An aspartate sits in a loop just ahead of an exposed strand on the target, a DUF4136 domain-containing protein from Bryocella elongata, and puts a negative charge at one end of a partly hydrophobic site. The sequence shown may be a single domain of that protein, and the binder is a 68-residue miniprotein. All structures and outcomes here are computed, not measured, and real binding may differ.

Target: MWRLCLLVLLLPLCAQAHAQAACPWMTNGTAAKALGGDVTVIVRVSGGAGTCDFLRDAGKGSEGRTPEESDRLMIQVSPLPPKECVTGEPVVGIGEDSLYCTSTFDGMQREIIRGRVRETYFVVILSSDTKGATSRTTARANLEQAAEQIAGNLF

Starting binder: MKFKLKDMKDGKTYLFRHGDKKIYVTVFKTEDGINAFIDKEGKITAVNAPAKRKKRFEAVVNSVLEED

Here is the predicted structure of the unmutated complex.
Amino acid sequence: MWRLCLLVLLLPLCAQAHAQAACPWMTNGTAAKALGGDVTVIVRVSGGAGTCDFLRDAGKGSEGRTPEESDRLMIQVSPLPPKECVTGEPVVGIGEDSLYCTSTFDGMQREIIRGRVRETYFVVILSSDTKGATSRTTARANLEQAAEQIAGNLF
Amino acid sequence: MKFKLKDMKDGKTYLFRHGDKKIYVTVFKTEDGINAFIDKEGKITAVNAPAKRKKRFEAVVNSVLEED
Repeated sequence: MWRLCLLVLLLPLCAQAHAQAACPWMTNGTAAKALGGDVTVIVRVSGGAGTCDFLRDAGKGSEGRTPEESDRLMIQVSPLPPKECVTGEPVVGIGEDSLYCTSTFDGMQREIIRGRVRETYFVVILSSDTKGATSRTTARANLEQAAEQIAGNLF
Repeated sequence: MKFKLKDMKDGKTYLFRHGDKKIYVTVFKTEDGINAFIDKEGKITAVNAPAKRKKRFEAVVNSVLEED
């Protein structure tokens, strides 16, 4: 009788362990909207800081693409100022001292917002192959929406 | 050894060896999605994906397992 009670007490701990898989600053839904499709996320967070790397799942015919081949939305949160986007276009209404930048690296177009909420810095980077259908105006709007969610979760 | 989702029982931890490294992987399969917790010497990486994206999930988990 009391052996069964001990086994029951251990089961709830396993369920709670997997509930920490989600990115703490942005939902998969917001990332999916920004990337135009379902996402797989890699979460590396400790002590309220770290990264979330949202990878667009490839459509039909592109299954099994590596993470390096995927359109992605990456979030970095840190108490230290980021090195990205030190000079850029000011962004009003998203955190504090926020800047927007673009760059091209290794055939990928990068749209970047960096900002701060109190003593916490964030960077969000939307990386895509510019041959895709998404226009720059739409990409920036999606990135700003993502940055708003991140800043809101840092309040 | 290659990670395959079909070999993983829900909530059970499995040992994966990569060279001299011991990596522990635990998978949770829910109606909301598939989640993996990958423990590389105490450093936890989590991966989650929609339930319908099993092959993509496997590719991402294997990429994490193969990192140095």

The binder's fourth strand pairs with the target strand running from V39 to R44. The loop that follows meets the aspartate, target D38, and the binder's helix lies across target I42, L55 and P67. Each trial is compared with the reference, the best design so far, which begins as the starting binder.

## Trial 1: A46L

Binding with A46L is predicted to worsen sharply. Binder A46, on the fourth strand, rests against target A21 and shares a backbone hydrogen bond with target V43. With leucine there, the model finds no reliable placement for the binder. The paired strands probably leave too little room for the larger side chain.

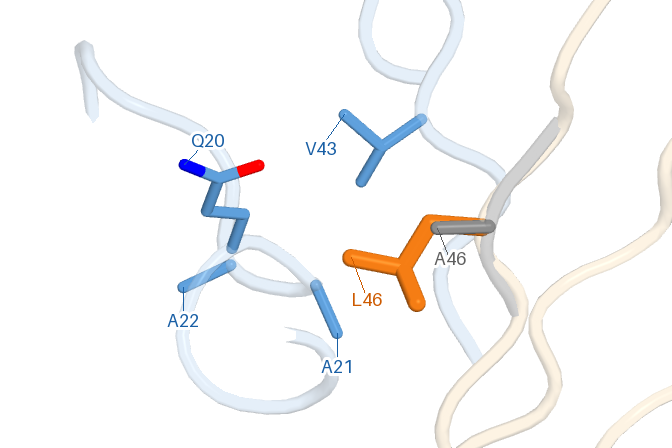
A46L is overlaid on the reference pose near target Q20, A21, A22 and V43, with the old side chain gray, the new one orange and target residues blue. These views use one predicted model apiece and draw its polar contacts as dashes; some don't hold up in repeat predictions, and the text doesn't count them.

## Trial 2: A49L

If the binder is given A49L, it will likely bind the target far worse. Binder A49 lies further along the same strand, with its methyl group against target T40. The variant has no dependable docked structure, which suggests another tight spot where leucine's bulk outweighs the hydrophobic surface it adds.

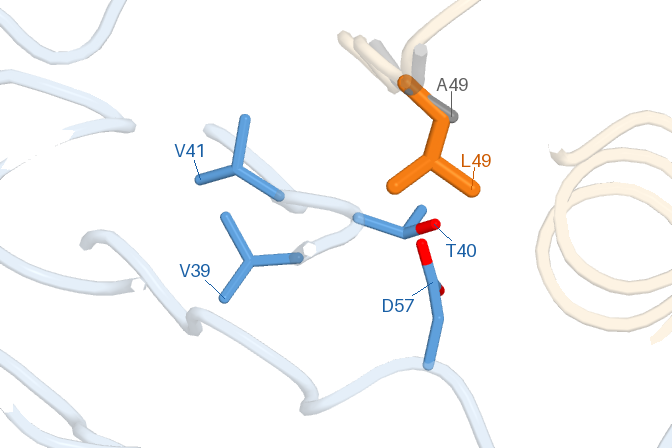
A49L is laid onto the reference pose beside target V39, T40, V41 and D57.

## Trial 3: A46L and P50L

Honestly, the A46L and P50L mutant looks like a long step backward in the prediction. Binder P50 ends the fourth strand and touches target D38, but neither that contact nor those of A46 can be followed in the uncertain complex that results. A46L alone is enough to do this, so we learn only that P50L does not rescue it.

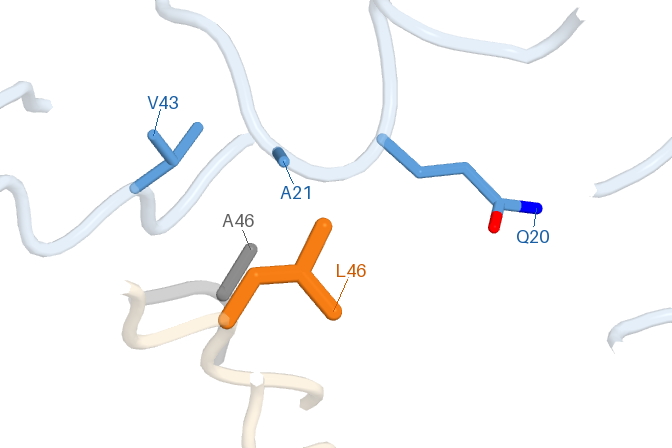
A46L is shown with target Q20, A21 and V43.

## Trial 4: K52M

Predicted binding with K52M falls steeply. Binder K52, in the loop between strand and helix, forms a salt bridge with target D38. Methionine is similarly long and flexible but uncharged, and with it the binder no longer settles into a clear position. The positive charge therefore seems to be what matters.

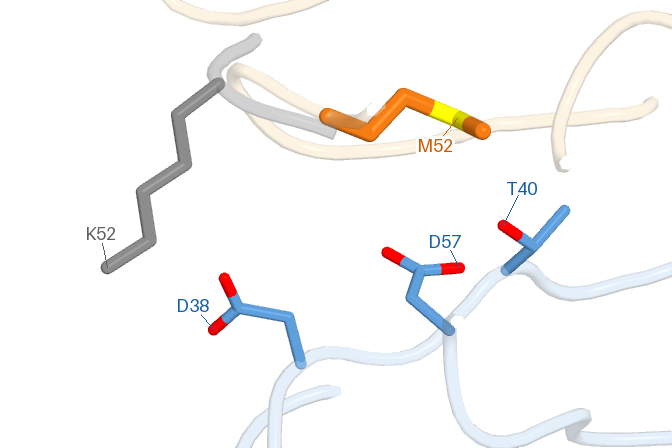
K52M is shown with target D38, T40 and D57.

## Trial 5: V60L

Given V60L, the binder will likely bind the target worse. Binder V60 points from the helix into a patch formed by target T40, I42 and L55. Leucine keeps those neighbours and also reaches target P67, while binder S63 loses its own contact with P67. Valine may already fill the space, so that a longer side chain nudges the helix away.

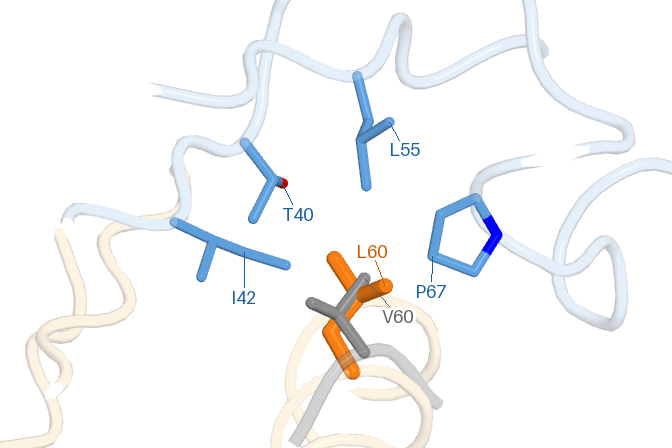
V60L appears among target T40, I42, L55 and P67.

## Trial 6: R53E

The R53E mutant looks like a major setback in the model. Binder R53, in the loop beside K52, makes a salt bridge with target D38 and leans on target D57. Glutamate brings a negative charge toward these aspartates, and repulsion plausibly explains why no convincing complex emerges.

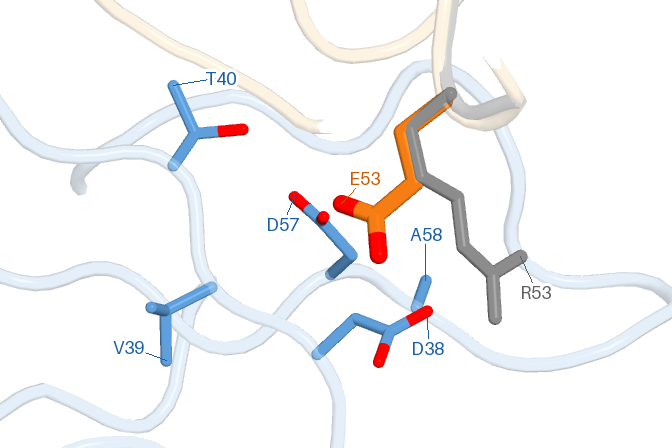
R53E is overlaid on the reference pose near target D38, T40, D57 and A58.

## Trial 7: F37G and R56E

Binding with F37G and R56E is expected to deteriorate badly. Binder F37, on the third strand, covers target A17 and A21. Binder R56, in the helix, forms a salt bridge with target D57 and hydrogen bonds to target S70 and the backbone of target R56 and R65.

One replacement removes an aromatic ring and the other reverses a charge beside an aspartate, leaving the binder's position unresolved. Either could be responsible.

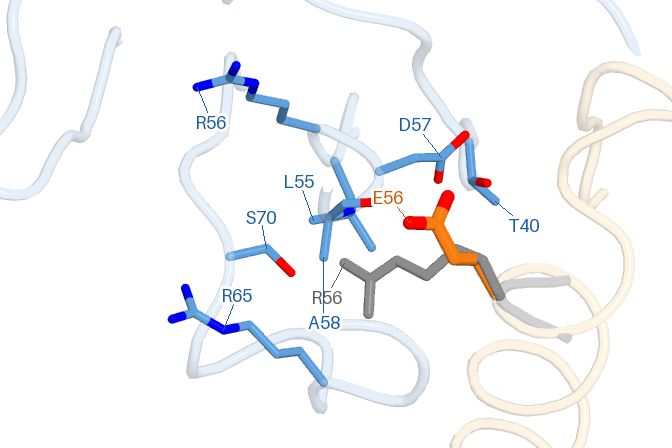
R56E is laid onto the reference pose near target L55, R56, D57, R65 and S70.

## Trial 8: N48W

If the binder is given N48W, it will likely bind the target better. Binder N48, on the fourth strand, touches target V41 and hydrogen bonds to target N28 and the backbone of target A21. Tryptophan gives up those side-chain bonds and lays its ring against N28 and V41, keeping the backbone pairing with V41. Binder N35 now supplies a hydrogen bond to the A21 backbone.

The gain probably comes from burying more surface while a neighbour takes over some of the polar role. N48W enters the reference.

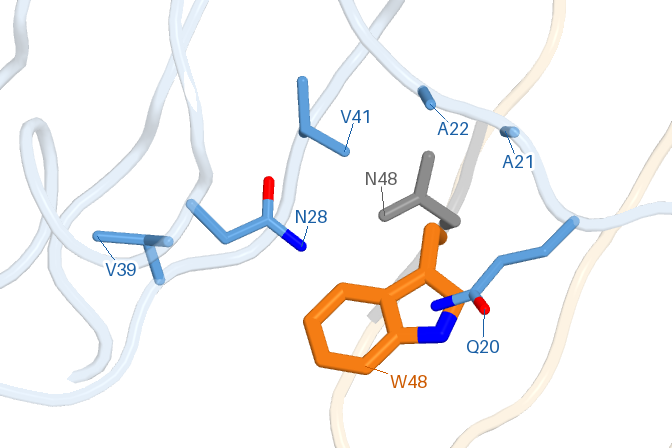
N48W is shown with target Q20, A21, N28 and V41.

## Trial 9: D10N and I44L

Honestly, the D10N and I44L mutant looks like a wash in the prediction. Binder position 10, in a loop, has no lasting target contact with either side chain. Binder position 44, on the fourth strand, only grazes target V43 and R44 before and after.

Elsewhere, binder F37 picks up a contact with target A21, and binder R56 drops its hydrogen bond to the backbone of target R56. Both replacements are conservative and peripheral, which may be why so little follows. Neither is kept.

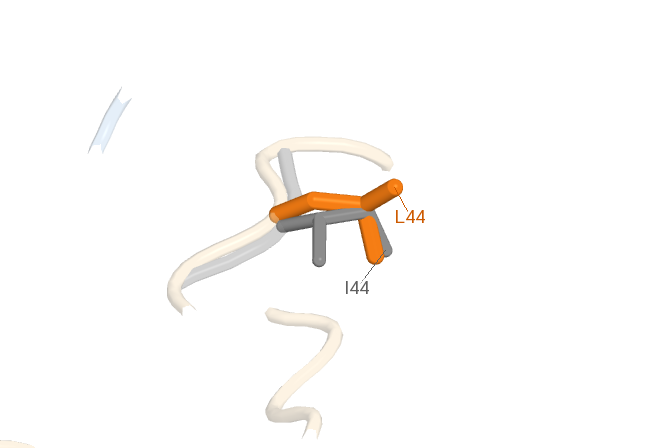
I44L is shown with no target residue close enough to be drawn.

## Trial 10: F37Y

Predicted binding with F37Y holds. In the current reference, binder F37 lies against target A19 and Q20. Tyrosine exchanges that contact for a hydrogen bond to the A19 backbone, apparently an even trade. The reference keeps phenylalanine.

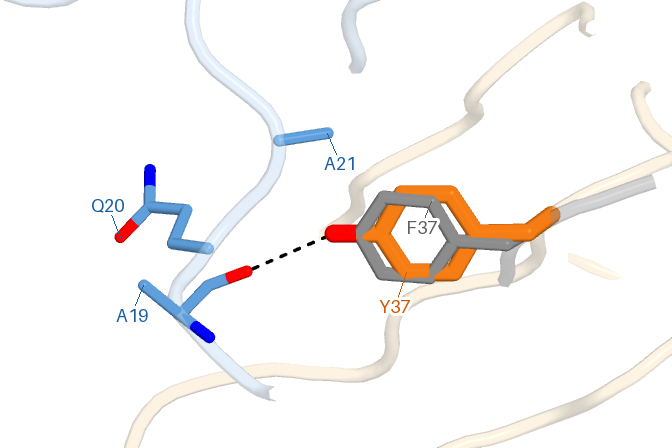
F37Y is shown beside target A19, Q20 and A21.

## Trial 11: K52L and E67L

With K52L and E67L, the binder will likely bind the target far worse. These replacements remove the salt bridges from binder K52 to target D38 and from binder E67, near the chain's end, to target R44. No trustworthy arrangement of the two proteins remains. The result agrees with K52M, where losing the lysine is damaging by itself, so the value of E67 is still open.

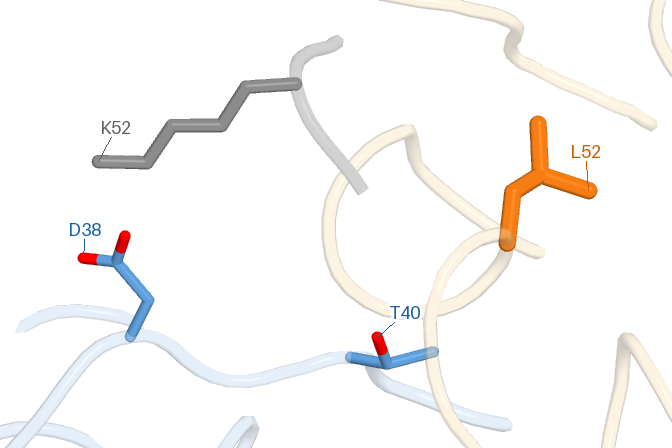
K52L is overlaid on the reference pose next to target D38 and T40.

## Trial 12: F37Y and V47I

The F37Y and V47I mutant looks like an improvement in the model. Binder Y37 again trades contact with target A19 and Q20 for a hydrogen bond to the A19 backbone. On the fourth strand, binder I47 meets target I42 just as valine does, while binder A46 loses touch with target A21.

F37Y alone is neutral against the same reference, which points to V47I, by itself or together with the tyrosine. Isoleucine keeps the branched shape that suits a strand and may fit I42 more snugly, although the contacts alone do not explain the gain. Both replacements join the reference.

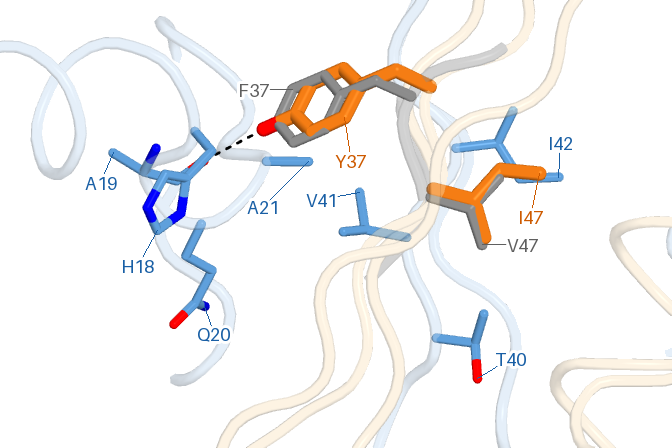
V47I and F37Y are shown with target A19, Q20, A21, V41 and I42.

## Trial 13: A59Y

Binding with A59Y is predicted to worsen. Binder A59, in the helix, sits against target G64. Tyrosine finds no steady partner on the target, and binder S63 loses contact with target P67. The broad, rigid ring seems a poor match for this stretch of the surface.

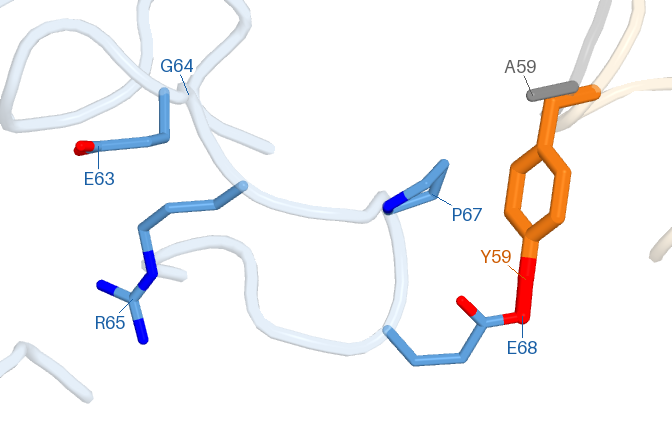
A59Y is shown near target E63, G64, R65 and P67.

## Trial 14: R56G

If the binder is given R56G, it will likely bind the target much worse. In this reference, binder R56 touches target L55 and E63, pairs its charge with target D57, and hydrogen bonds to target S70 and the backbone of target R56, S62, E63 and R65.

Glycine retains none of this, and the binder shifts. Binder T45 loses its hydrogen bond to target R44, and binder R53 its salt bridge with target D38. The arginine appears to anchor the wider interface, though glycine may also loosen the helix.

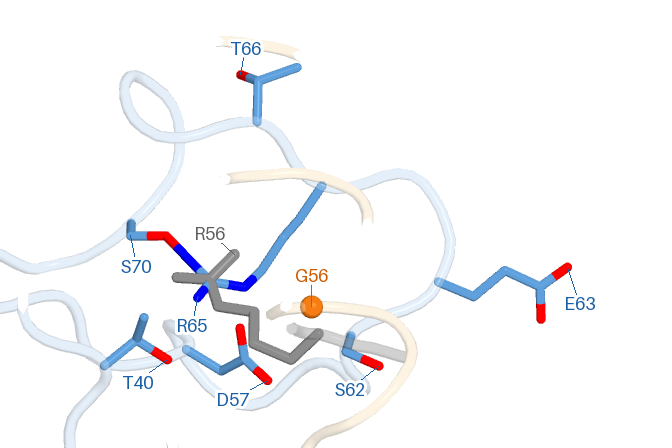
R56G is shown with target D57, S62, E63, R65 and S70.

## Trial 15: A59K

Honestly, the A59K mutant looks like a step forward in the prediction. Where binder A59 reaches only target G64, lysine extends along target G64, R65 and T66. Binder P50 also comes into contact with target D38.

No salt bridge to the lysine appears, so the benefit may come from a slender, flexible chain following the surface in a way that tyrosine cannot. A59K is carried into the reference.

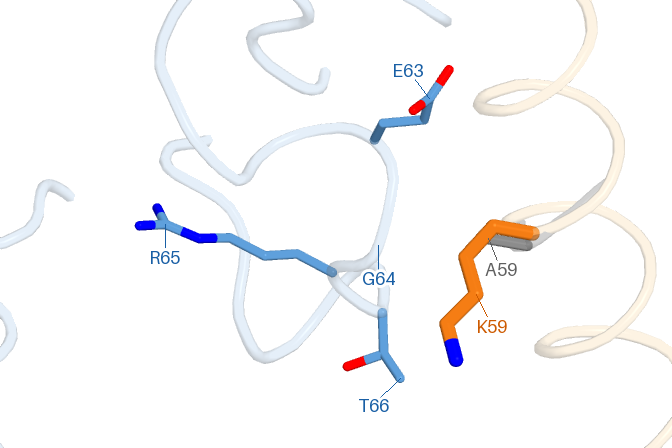
A59K is shown alongside target E63, G64, R65 and T66.

## Trial 16: K59G

Binding with K59G is expected to weaken. Glycine gives up the contacts of binder K59 with target G64, R65 and T66. Binder P50 also leaves target D38 and binder R56 leaves target S62, and a new contact between binder F28 and target H18 does not compensate. Lost reach and a less stable helix are both plausible causes. Lysine stays.

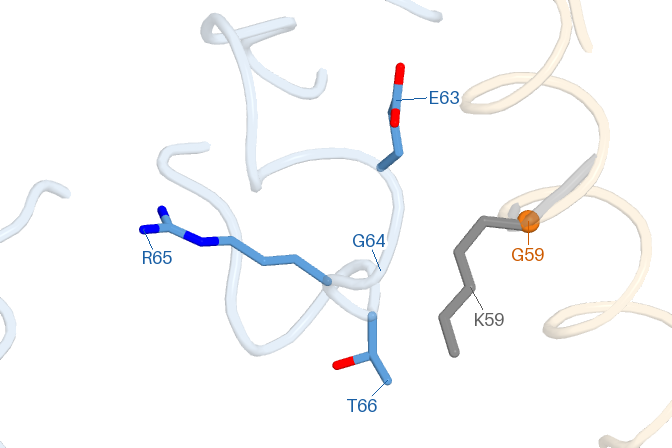
K59G is shown with target E63, G64, R65 and T66.

## Trial 17: Y37K and K55N

Given Y37K and K55N, the binder will likely bind the target worse. Binder Y37 now touches target A19 and hydrogen bonds to the backbone of target H18, while binder K55, in the helix, lies against target E63. Neither new side chain holds a target contact.

Binder W48 gains contact with target N28, but binder N35 loses target Q20, and binder R56 exchanges its close contacts with target L55 and S62 for one with D57. The cost cannot be assigned to either replacement, and neither is kept.

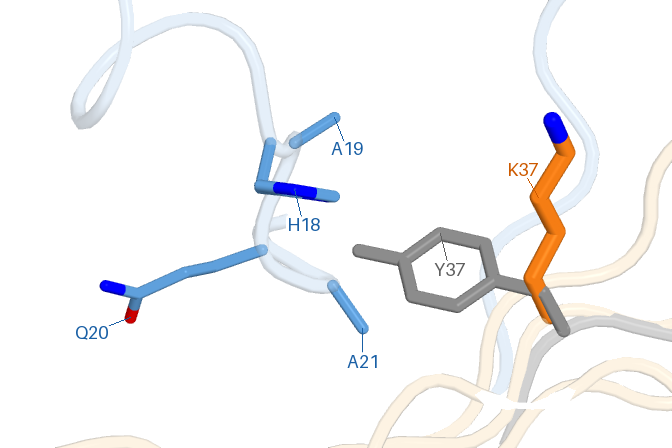
Y37K is shown near target H18, A19, Q20 and A21.

## The final design

The best design is the one from trial 15, carrying F37Y, V47I, N48W and A59K. It is predicted to bind far better than the starting binder, and its interface is modelled with confidence.

Final binder: MKFKLKDMKDGKTYLFRHGDKKIYVTVFKTEDGINAYIDKEGKITAIWAPAKRKKRFEKVVNSVLEED

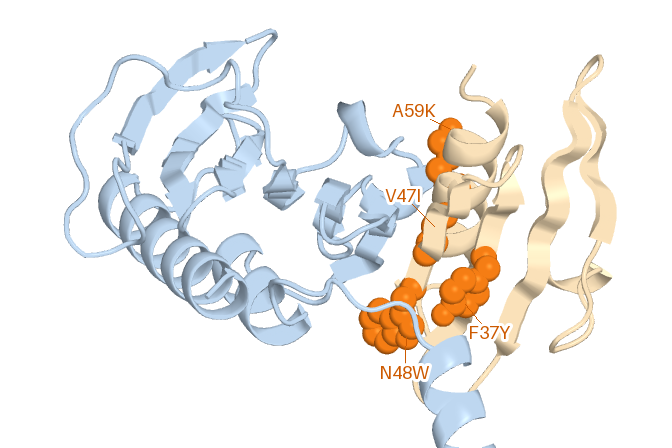
The whole final complex is shown with the target pale blue, the binder pale orange and the side chains that differ from the start as orange spheres.

## What this target wants

The predictions favor a binder strand paired with target V41 and V43, with side chains sized to each position. That means alanine rather than leucine at binder 46 and 49, isoleucine at 47 against target I42, and tryptophan at 48 over target V41. At binder 37, phenylalanine and tyrosine do about equally well in direct comparison, and other residues there are tested only alongside a second replacement.

They also favor positive charge facing target D38 and D57, supplied by binder K52, R53 and R56, with R56 bonding to the surrounding target backbone as well. Along the rest of the helix, they prefer a compact valine at binder 60 and a long, flexible lysine at 59. The changes they warn against are tyrosine or glycine at 59, leucine at 60 and, above all, crowding the strand's alanines or removing or reversing the charges that meet the target's aspartates.